# Editing a nanobody against a bacterial response regulator

The target is a two-component system response regulator from *Labrys okinawensis*.

Target sequence: MTSTQPLFVIAVIDDDRDVLGSLRFLLEAEDFKVRTYLSGAACLSQMASFAPDCFVIDYKMDEMDGLQLAQLLRERGQHGPVVLITGYPDDMIEHKAHRAGIQHVVLKPHIAESLVANVRAAIANKGFPNDIR

Starting nanobody, numbered sequentially along the chain: QVQLQESGGGLVQAGGSLRLSCAASGTILDFLLMGWYRQAPGKERELVAGIYSDGSTKYADSVKSRFTISRDNAKNTVYLQMNSLKPEDTAVYYCAAVGLWNFLGVYWGQGTQVTVSS

Computed backbone of the complex, before any changes:
């Protein structure tokens, strides 16, 4: 039996090709369609005609960080929810993410057990504003 | 740290069968997800089948009912039984694994060629 409903499309942005591969594998195994981007710039240049159901964005990237990318996506009319991934716990990161309207922050050691649940929760809560009150 | 070694590829006539194996070795072998991707010339690498540590499975629609993925956790080995092979199954098949504890990236094998002649 094939699904008659389109799969949710997840955009994944990380400047580490191996991490992109593992995120893609995990999400594809969970019946998501995945588009990967190796940089924030690549994401912005290629996203103009396409609106994913959720963004998974690595925070620490060389040319722009994940919060800057999320802001630029909003400014370009991309209002899909964001799940931010970070390798280093930092009290300021969670505060900054919440001010940017990002409710979901996943630490890299916890990706295996929590990323998919956070993506599903983000998609289910689409009715909320991009900024958290 | 982790190495994946595929075996079992080769040339087979349409309608035939092959069994691919992927043995993992290294220092930390707790995998959440193991599986197979394939890549035909000029195409993107696509997921063929995956198996979670709890035994639940996922298959691409194009191989469903013809391919069976299984896993031997004691040997850290994943298998792909490929039956009723078609020429469009011709590709390099790559084993892939994602760790349970620390999501450092995907591990890939070197790839094994499967060629299905008509």
């Amino acid at each position: 039996m094939t699904s008659t409903q389109p799969l949710f499309v997840i955009a994944v942005i990380d400047d580490d090709r191996d991490v992109l591969g593992s995120l893609r594998f995990l999400l594809e195994a969970e019946d998501f369609k995945v588009r990967t981007y190796l940089s924030g710039a690549a994401c912005l240049s290629q996203m103009a005609s396409f609106a994913p159901d959720c963004f998974v964005i690595d925070y620490k990237m060389d040319e722009m960080d994940g919060l800057q990318l999320a802001q630029l996506l909003r400014e370009r009319g991309q209002h899909g929810p964001v799940v931010l991934i970070t390798g280093y716990p930092d009290d300021m990161i969670e505060h900054k993410a919440h001010r940017a309207g990002i409710q979901h922050v996943v630490l890299k050691p916890h990706i295996a057990e929590s990323l998919v649940a956070n993506v599903r929760a983000a998609i289910a809560n689409k009715g909320f504003p991009n900024d958290i009150r | 740290q982790v190495q994946l070694q595929e075996s079992g590829g080769g040339l087979v006539q349409a309608g035939g069968s092959l069994r691919l194996s992927c043995a993992a070795s290294g220092t930390i072998l707790d995998f959440l997800l193991m599986g197979w991707y394939r890549q035909a010339p000029g195409k993107e690498r696509e997921l063929v089948a995956g198996i979670y540590s709890d035994g639940s499975t996922k298959y691409a629609d194009s191989v469903k009912s013809r391919f069976t993925i299984s896993r031997d956790n004691a040997k850290n080995t994943v298998y792909l039984q490929m039956n009723s092979l078609k020429p469009e199954d011709t590709a390099v098949y790559y084993c892939a694994a994602v760790g349970l504890w620390n999501f450092l990236g995907v591990y890939w094998g070197q790839g094994t060629q499967v060629t299905v002649s008509s």

All structures and binding effects here are computed, not measured, and would need experimental confirmation.

## Step 1: Positions 32, 33, 52 and 99

Q: Should I prioritize a binder with p.Leu32Phe, p.Leu33Val, p.Tyr52Leu and p.Gly99Ile?

A: No, predicted binding falls sharply. In the starting design, CDR1's Leu32 rests on target Ala112, and Leu33 covers target Phe25, Leu26 and Ala29. CDR2's Tyr52 hydrogen-bonds to target Glu30, which a leucine side chain cannot do, while CDR3's Gly99 only grazes target Ala112. The variant has no reliable modelled placement, so its new contacts are unknown and we keep the starting design.

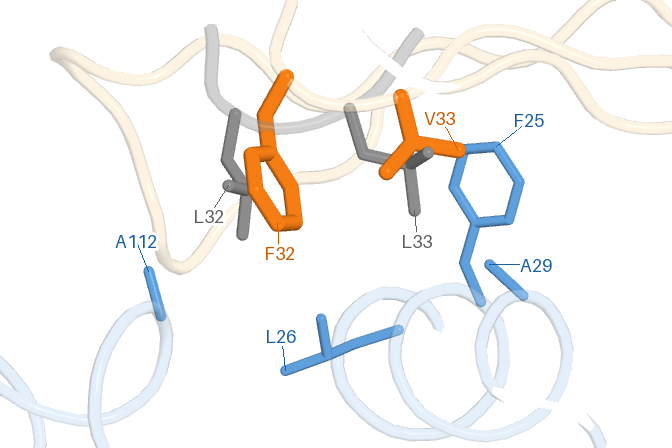
Edits p.Leu33Val and p.Leu32Phe near target Phe25, Leu26, Ala29 and Ala112, with old side chains gray, new ones orange and target residues blue. Only one of the repeated predictions is pictured each time, with dashes for its possible hydrogen bonds; the discussion ignores those that don't recur across predictions.

## Step 2: Positions 52, 58 and 106

Q: Do p.Tyr52Trp, p.Lys58Tyr and p.Val106Leu weaken binding?

A: No, they are predicted to strengthen it. In CDR2, Trp52 gives up the hydrogen bond to target Glu30 and lies against target Leu26, Ala29 and Glu30. Tyr58 keeps lysine's contact with target Ala29 and trades a salt bridge with target Asp31 for packing against it. In CDR3, Leu106 stays on target Gly21 and Ser22, but valine's backbone hydrogen bond with target Asp18 is gone.

Larger nonpolar surfaces may repay the lost polar bonds, though no edit is tested alone. All three carry forward into the best design so far.

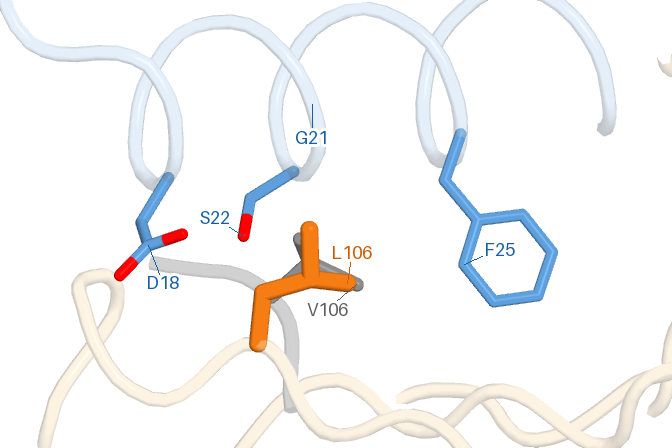
Edit p.Val106Leu beside target Asp18, Gly21, Ser22 and Phe25.

## Step 3: Positions 33, 58 and 106

Q: Does the variant with p.Leu33Ala, p.Tyr58Leu and p.Leu106Gly hold the target more tightly?

A: Seemingly not; its predicted grip is far looser, with no convincing bound arrangement. Each edit shrinks a binder side chain in contact: Leu33 on target Phe25, Leu26 and Ala29, Tyr58 on target Ala29 and Asp31, and Leu106 on target Gly21 and Ser22. Losing so much packing surface is a plausible cause. We drop all three.

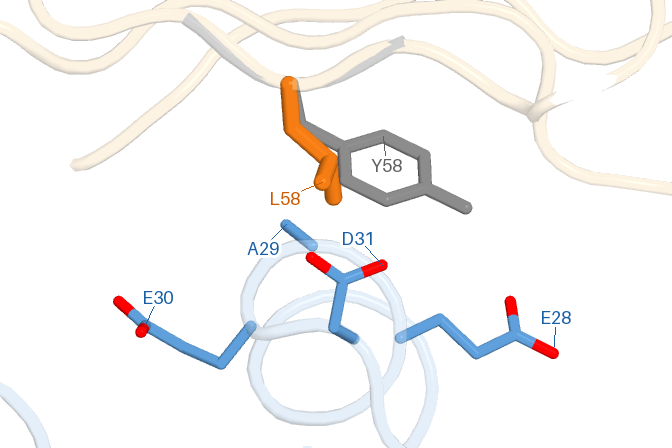
Edit p.Tyr58Leu, overlaid on the earlier pose, near target Glu28, Ala29, Glu30 and Asp31.

## Step 4: Positions 33, 35, 104 and 106

Q: Is a binder with p.Leu33Ile, p.Gly35Thr, p.Leu104Tyr and p.Leu106Asn worth prioritizing?

A: No, expected binding drops steeply, and the variant finds no dependable position. Isoleucine moves the branch point of binder residue 33, and threonine adds bulk where Gly35 brushes target Phe25. In CDR3, polar groups arrive where Leu104 meets target Val19 and Leu106 meets target Gly21 and Ser22. Any of these could disturb the fit, and none is kept.

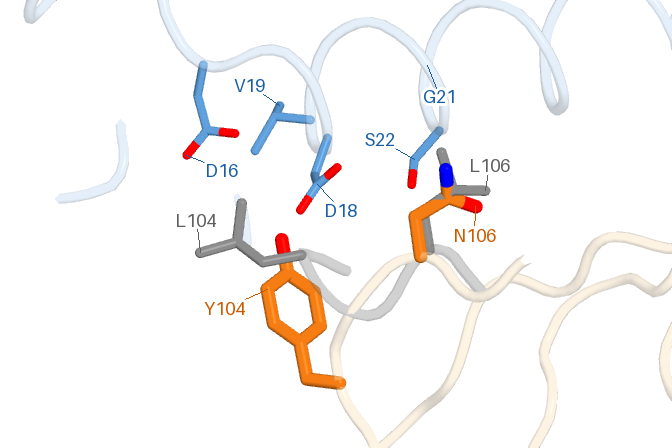
Edits p.Leu104Tyr and p.Leu106Asn on the earlier pose, near target Asp18, Val19, Gly21 and Ser22.

## Step 5: Positions 52, 58, 103 and 104

Q: Do p.Trp52Tyr, p.Tyr58Lys, p.Phe103Leu and p.Leu104Phe weaken binding?

A: Yes, by a wide margin in the prediction, so we discard them. Tyr52 regains its hydrogen bond to target Glu30 but loses tryptophan's packing, and Lys58 restores the salt bridge with target Asp31. Binder Phe103 has had no stable contact since step 2, whereas Leu103 touches target Ile111 and makes a backbone hydrogen bond to target Ser22. Phe104, like the leucine it replaces, rests on target Val19.

Reduced CDR2 packing may contribute, but these contacts do not explain so large a fall.

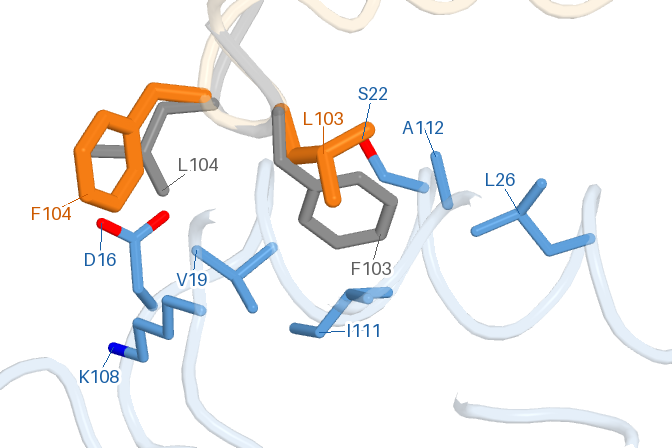
Edits p.Leu104Phe and p.Phe103Leu among target Val19, Ser22, Leu26 and Ile111.

## Step 6: Positions 32, 34, 52 and 103

Q: Does the variant with p.Leu32Met, p.Met34Phe, p.Trp52Val and p.Phe103Ile grip more tightly?

A: Apparently not; modelled binding is much weaker, with no trustworthy complex. Valine is probably too short to match binder Trp52's reach across target Leu26, Ala29 and Glu30, and flexible methionine replaces Leu32 on target Leu26 and Ala112. Binder Met34 and Phe103 contribute little direct contact, so those edits might act through the nanobody's own shape. The best design so far stands.

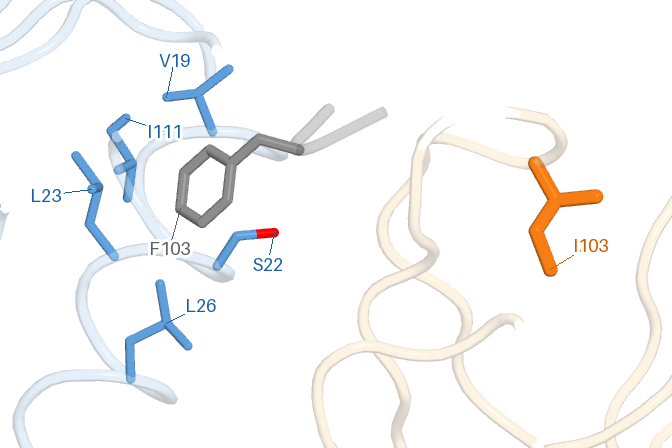
Edit p.Phe103Ile, superimposed on the earlier pose, near target Ser22, Leu23, Leu26 and Ile111.

## Step 7: Positions 33, 35 and 96

Q: Should p.Leu33Gln, p.Gly35Leu and p.Ala96Lys move up my list of binders to make?

A: No, move them down; computed binding falls a long way. All three binder positions border target Phe25. The edits bring a polar amide, extra bulk and a positive charge to that nonpolar ring, a likely mismatch, although no credible pose emerges to show it. We leave them behind.

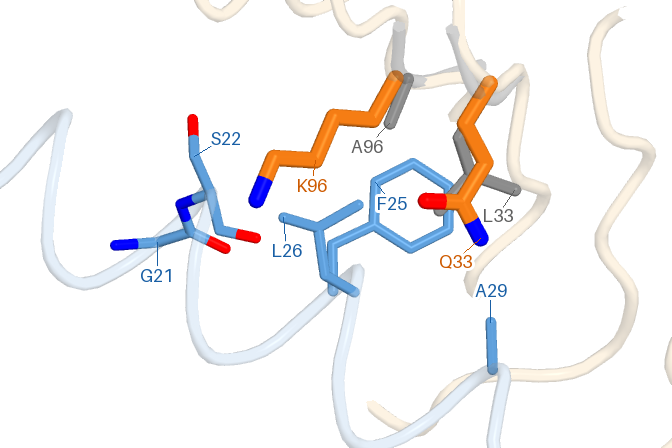
Edits p.Leu33Gln and p.Ala96Lys on the earlier pose, around target Ser22, Phe25, Leu26 and Ala29.

## Step 8: Positions 35, 52, 96 and 106

Q: Do p.Gly35Ile, p.Trp52Met, p.Ala96Leu and p.Leu106Lys cost binding strength?

A: Yes, a great deal is predicted to be lost, and the variant's placement is uncertain. Binder Ile35 and Leu96 are both nonpolar, so if they are responsible, crowding around target Phe25 is a likelier reason than polarity. Met52 also removes an aromatic ring from target Ala29, and Lys106 puts a charge where leucine meets target Gly21 and Ser22. Nothing carries forward.

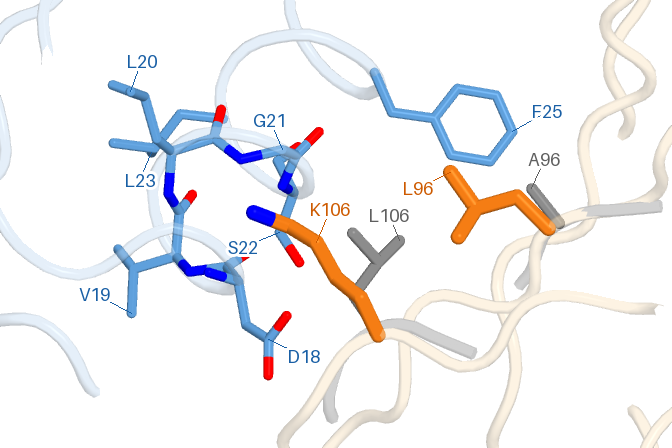
Edits p.Leu106Lys and p.Ala96Leu on the earlier pose, beside target Asp18, Gly21, Ser22 and Phe25.

## Step 9: Positions 32, 33, 103 and 106

Q: Does the variant with p.Leu32Asn, p.Leu33Phe, p.Phe103Met and p.Leu106Ile hold on more firmly?

A: Seemingly not; its expected hold is far weaker, and we set it aside. Asparagine makes binder position 32 polar beside target Leu26 and Ala112, while phenylalanine enlarges position 33 against target Phe25. The CDR3 edits are milder, with Ile106 reshaping the side chain that faces target Gly21 and Ser22. Without a settled complex, the cause remains open.

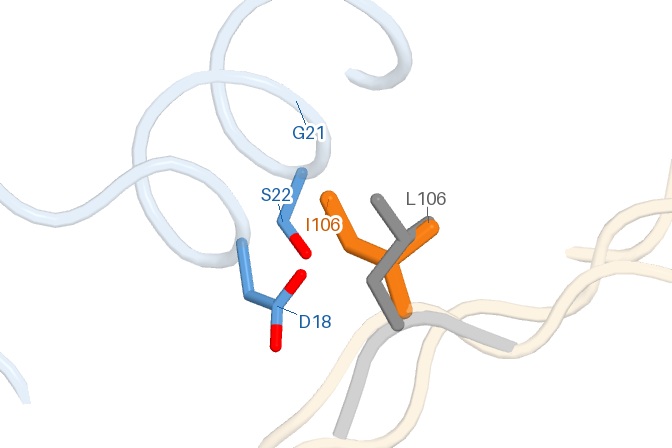
Edit p.Leu106Ile, overlaid on the earlier pose, near target Asp18, Gly21 and Ser22.

## Step 10: Positions 32, 97 and 104

Q: Should I give priority to p.Leu32Ser, p.Ala97Leu and p.Leu104Met?

A: No, predicted binding falls. Binder Ser32 only skims target Ala112, where leucine packs against both it and Leu26. Met104 does not sustain leucine's contact with target Val19, and Leu97 is as marginal to target Phe25 as alanine is. The two lost nonpolar contacts plausibly explain the decline, so the step 2 design stays.

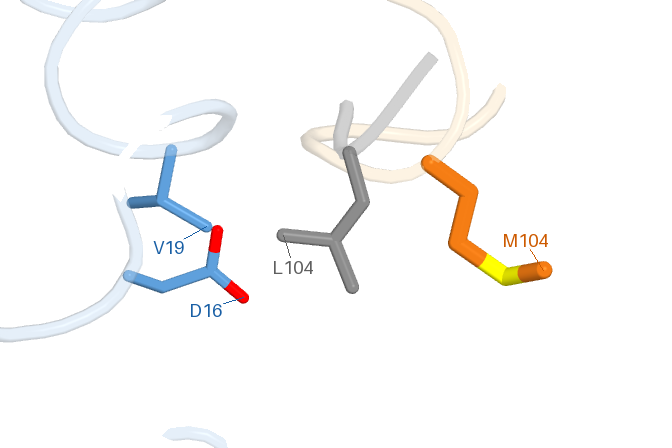
Edit p.Leu104Met beside target Asp16 and Val19.

## Step 11: Positions 32, 33 and 96

Q: Is binding weakened by p.Leu32Phe, p.Leu33Glu and p.Ala96Asn?

A: Yes, severely in the prediction, which yields no reliable binding geometry. Binder Glu33 and Asn96 replace nonpolar contacts on target Phe25 with groups that are costly to take out of water. Phe32 adds bulk near target Leu26 and Ala112. Every replacement of binder Leu33 so far has fared badly, though always alongside other edits. These three are dropped.

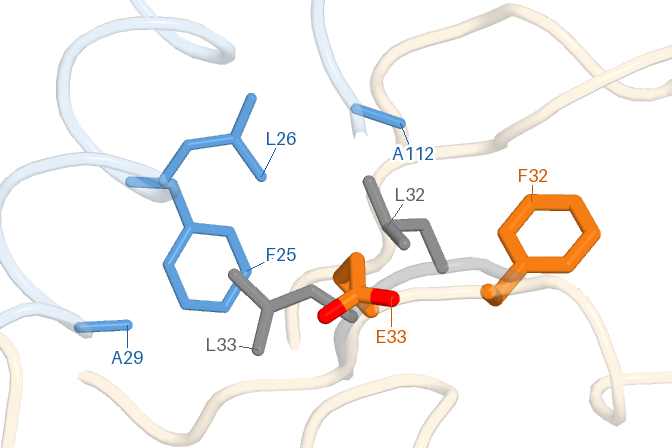
Edits p.Leu33Glu and p.Leu32Phe on the earlier pose, near target Phe25, Leu26, Ala29 and Ala112.

## Step 12: Positions 34, 35 and 58

Q: Does the variant with p.Met34Ile, p.Gly35Met and p.Tyr58His cling more tightly?

A: It seems not; its computed grip loosens greatly, and its position is doubtful. Binder Met34 and Gly35 only brush target Phe25, but a long side chain at 35 could crowd the ring. Histidine also offers less surface than binder Tyr58 to target Ala29 and Asp31. The best design so far is unchanged.

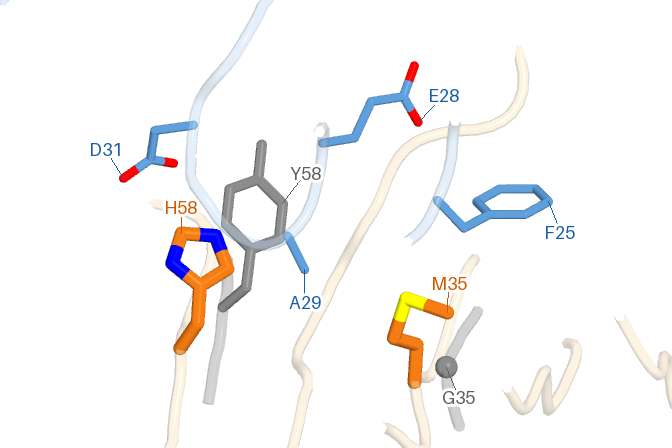
Edits p.Tyr58His and p.Gly35Met near target Phe25, Glu28, Ala29 and Asp31.

## Step 13: Positions 52, 98, 104 and 105

Q: Should I prioritize a binder with p.Trp52Tyr, p.Val98Ile, p.Leu104Phe and p.Gly105Leu?

A: Yes, predicted binding rises. Binder Phe104 extends leucine's contact with target Val19 to Ser22, Leu23 and Ile111. Ile98 keeps valine's place on target Ser22 and Phe25, and Leu105 grazes target Ser22, where glycine makes no lasting contact. Tyr52 stays on target Ala29 and regains the Glu30 hydrogen bond, while both it and binder Leu33 let go of target Leu26.

Wider CDR3 packing may drive the gain. However, Tyr52 and Phe104 also appear in step 5, where Phe104 reaches only target Val19, so their value probably depends on the accompanying residues. All four edits join the best design so far.

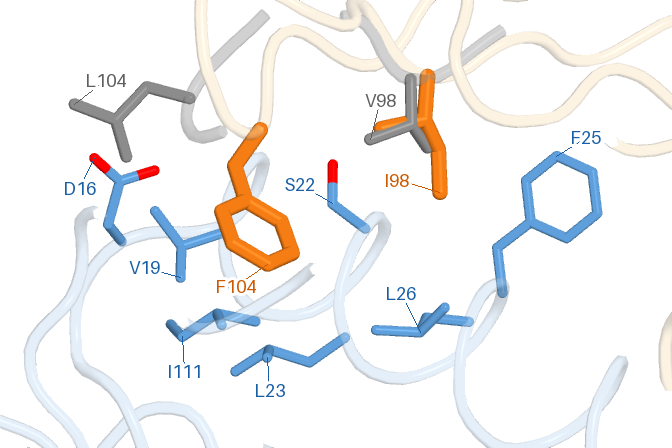
Edits p.Leu104Phe and p.Val98Ile among target Val19, Ser22, Leu23, Phe25 and Ile111.

## Step 14: Positions 32, 99 and 101

Q: Do p.Leu32Tyr, p.Gly99Pro and p.Trp101Arg weaken binding?

A: Yes, modelled binding drops heavily, leaving no convincing placement. Tyrosine is a bulky substitute for binder Leu32 against target Ala112. Binder Gly99 and Trp101 have no steady hold on the target, but proline restricts the backbone and arginine swaps a ring for a charge, so either might reshape CDR3. We keep the step 13 design.

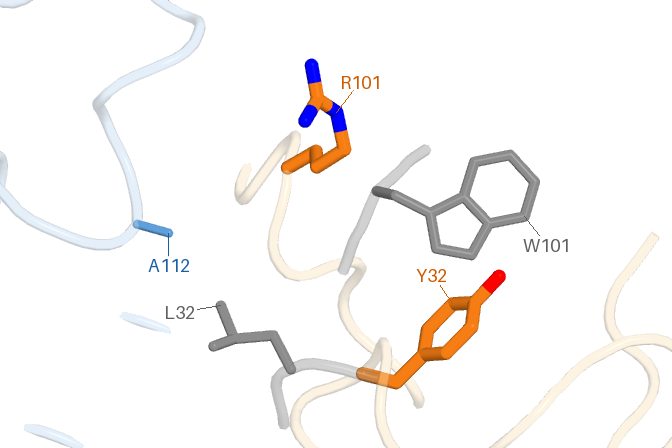
Edits p.Trp101Arg and p.Leu32Tyr on the earlier pose, with target Ala112.

## Step 15: Positions 35, 96, 97 and 106

Q: Does the variant with p.Gly35Lys, p.Ala96Phe, p.Ala97Val and p.Leu106Trp hold on more tightly?

A: Seemingly not; its predicted grip is much looser, with no dependable complex. Three small binder residues near target Phe25 grow at once, and a large tryptophan replaces Leu106 against target Gly21. Overcrowding is a reasonable guess, and none of the edits is kept.

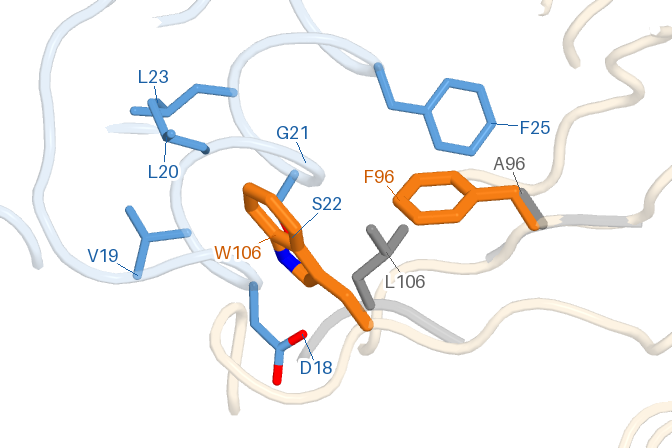
Edits p.Leu106Trp and p.Ala96Phe on the earlier pose, beside target Asp18, Gly21, Ser22 and Phe25.

## What this target wants from a binder

The best design overall comes from step 13. It has a confidently modelled interface and is predicted to bind far better than the start. It carries p.Lys58Tyr, p.Val98Ile, p.Leu104Phe, p.Gly105Leu and p.Val106Leu, with position 52 back at tyrosine.

Final sequence: QVQLQESGGGLVQAGGSLRLSCAASGTILDFLLMGWYRQAPGKERELVAGIYSDGSTYYADSVKSRFTISRDNAKNTVYLQMNSLKPEDTAVYYCAAIGLWNFFLLYWGQGTQVTVSS

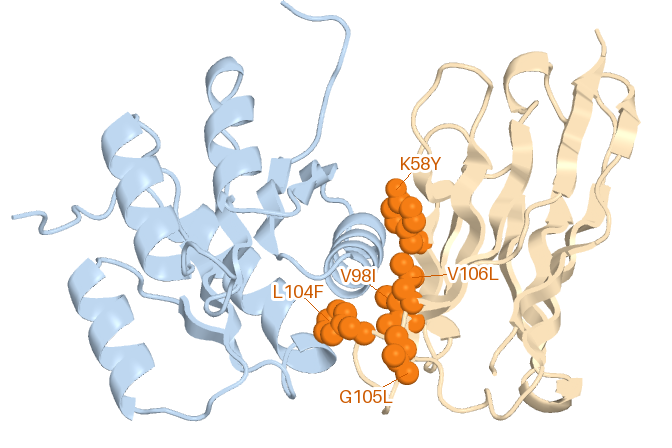
The whole final complex, with the target pale blue, the binder pale orange and side chains that differ from the start as orange spheres.

The predictions favor a close, nonpolar fit around target Phe25, supplied by binder Leu33, Tyr37, Leu47, Ala96 and Ile98. Two unedited framework residues add hydrogen bonds: Tyr37 to target Glu28, and Arg45 through a backbone bond with target Arg24.

In CDR2, they favor aromatic residues: tyrosine or tryptophan at 52 over target Ala29 and Glu30, and tyrosine at 58 over target Ala29 and Asp31. In CDR3, they favor Phe104 across target Val19, Ser22, Leu23 and Ile111, supported by Phe103 on target Ile111 and Leu106 on target Gly21. CDR1's Leu32 covers target Ala112.

The predictions argue against replacing binder Leu32 or Leu33, enlarging Gly35 or Ala96, or bringing charge against target Phe25. Since every step combines several edits, these preferences describe combinations, and each single position still needs its own test.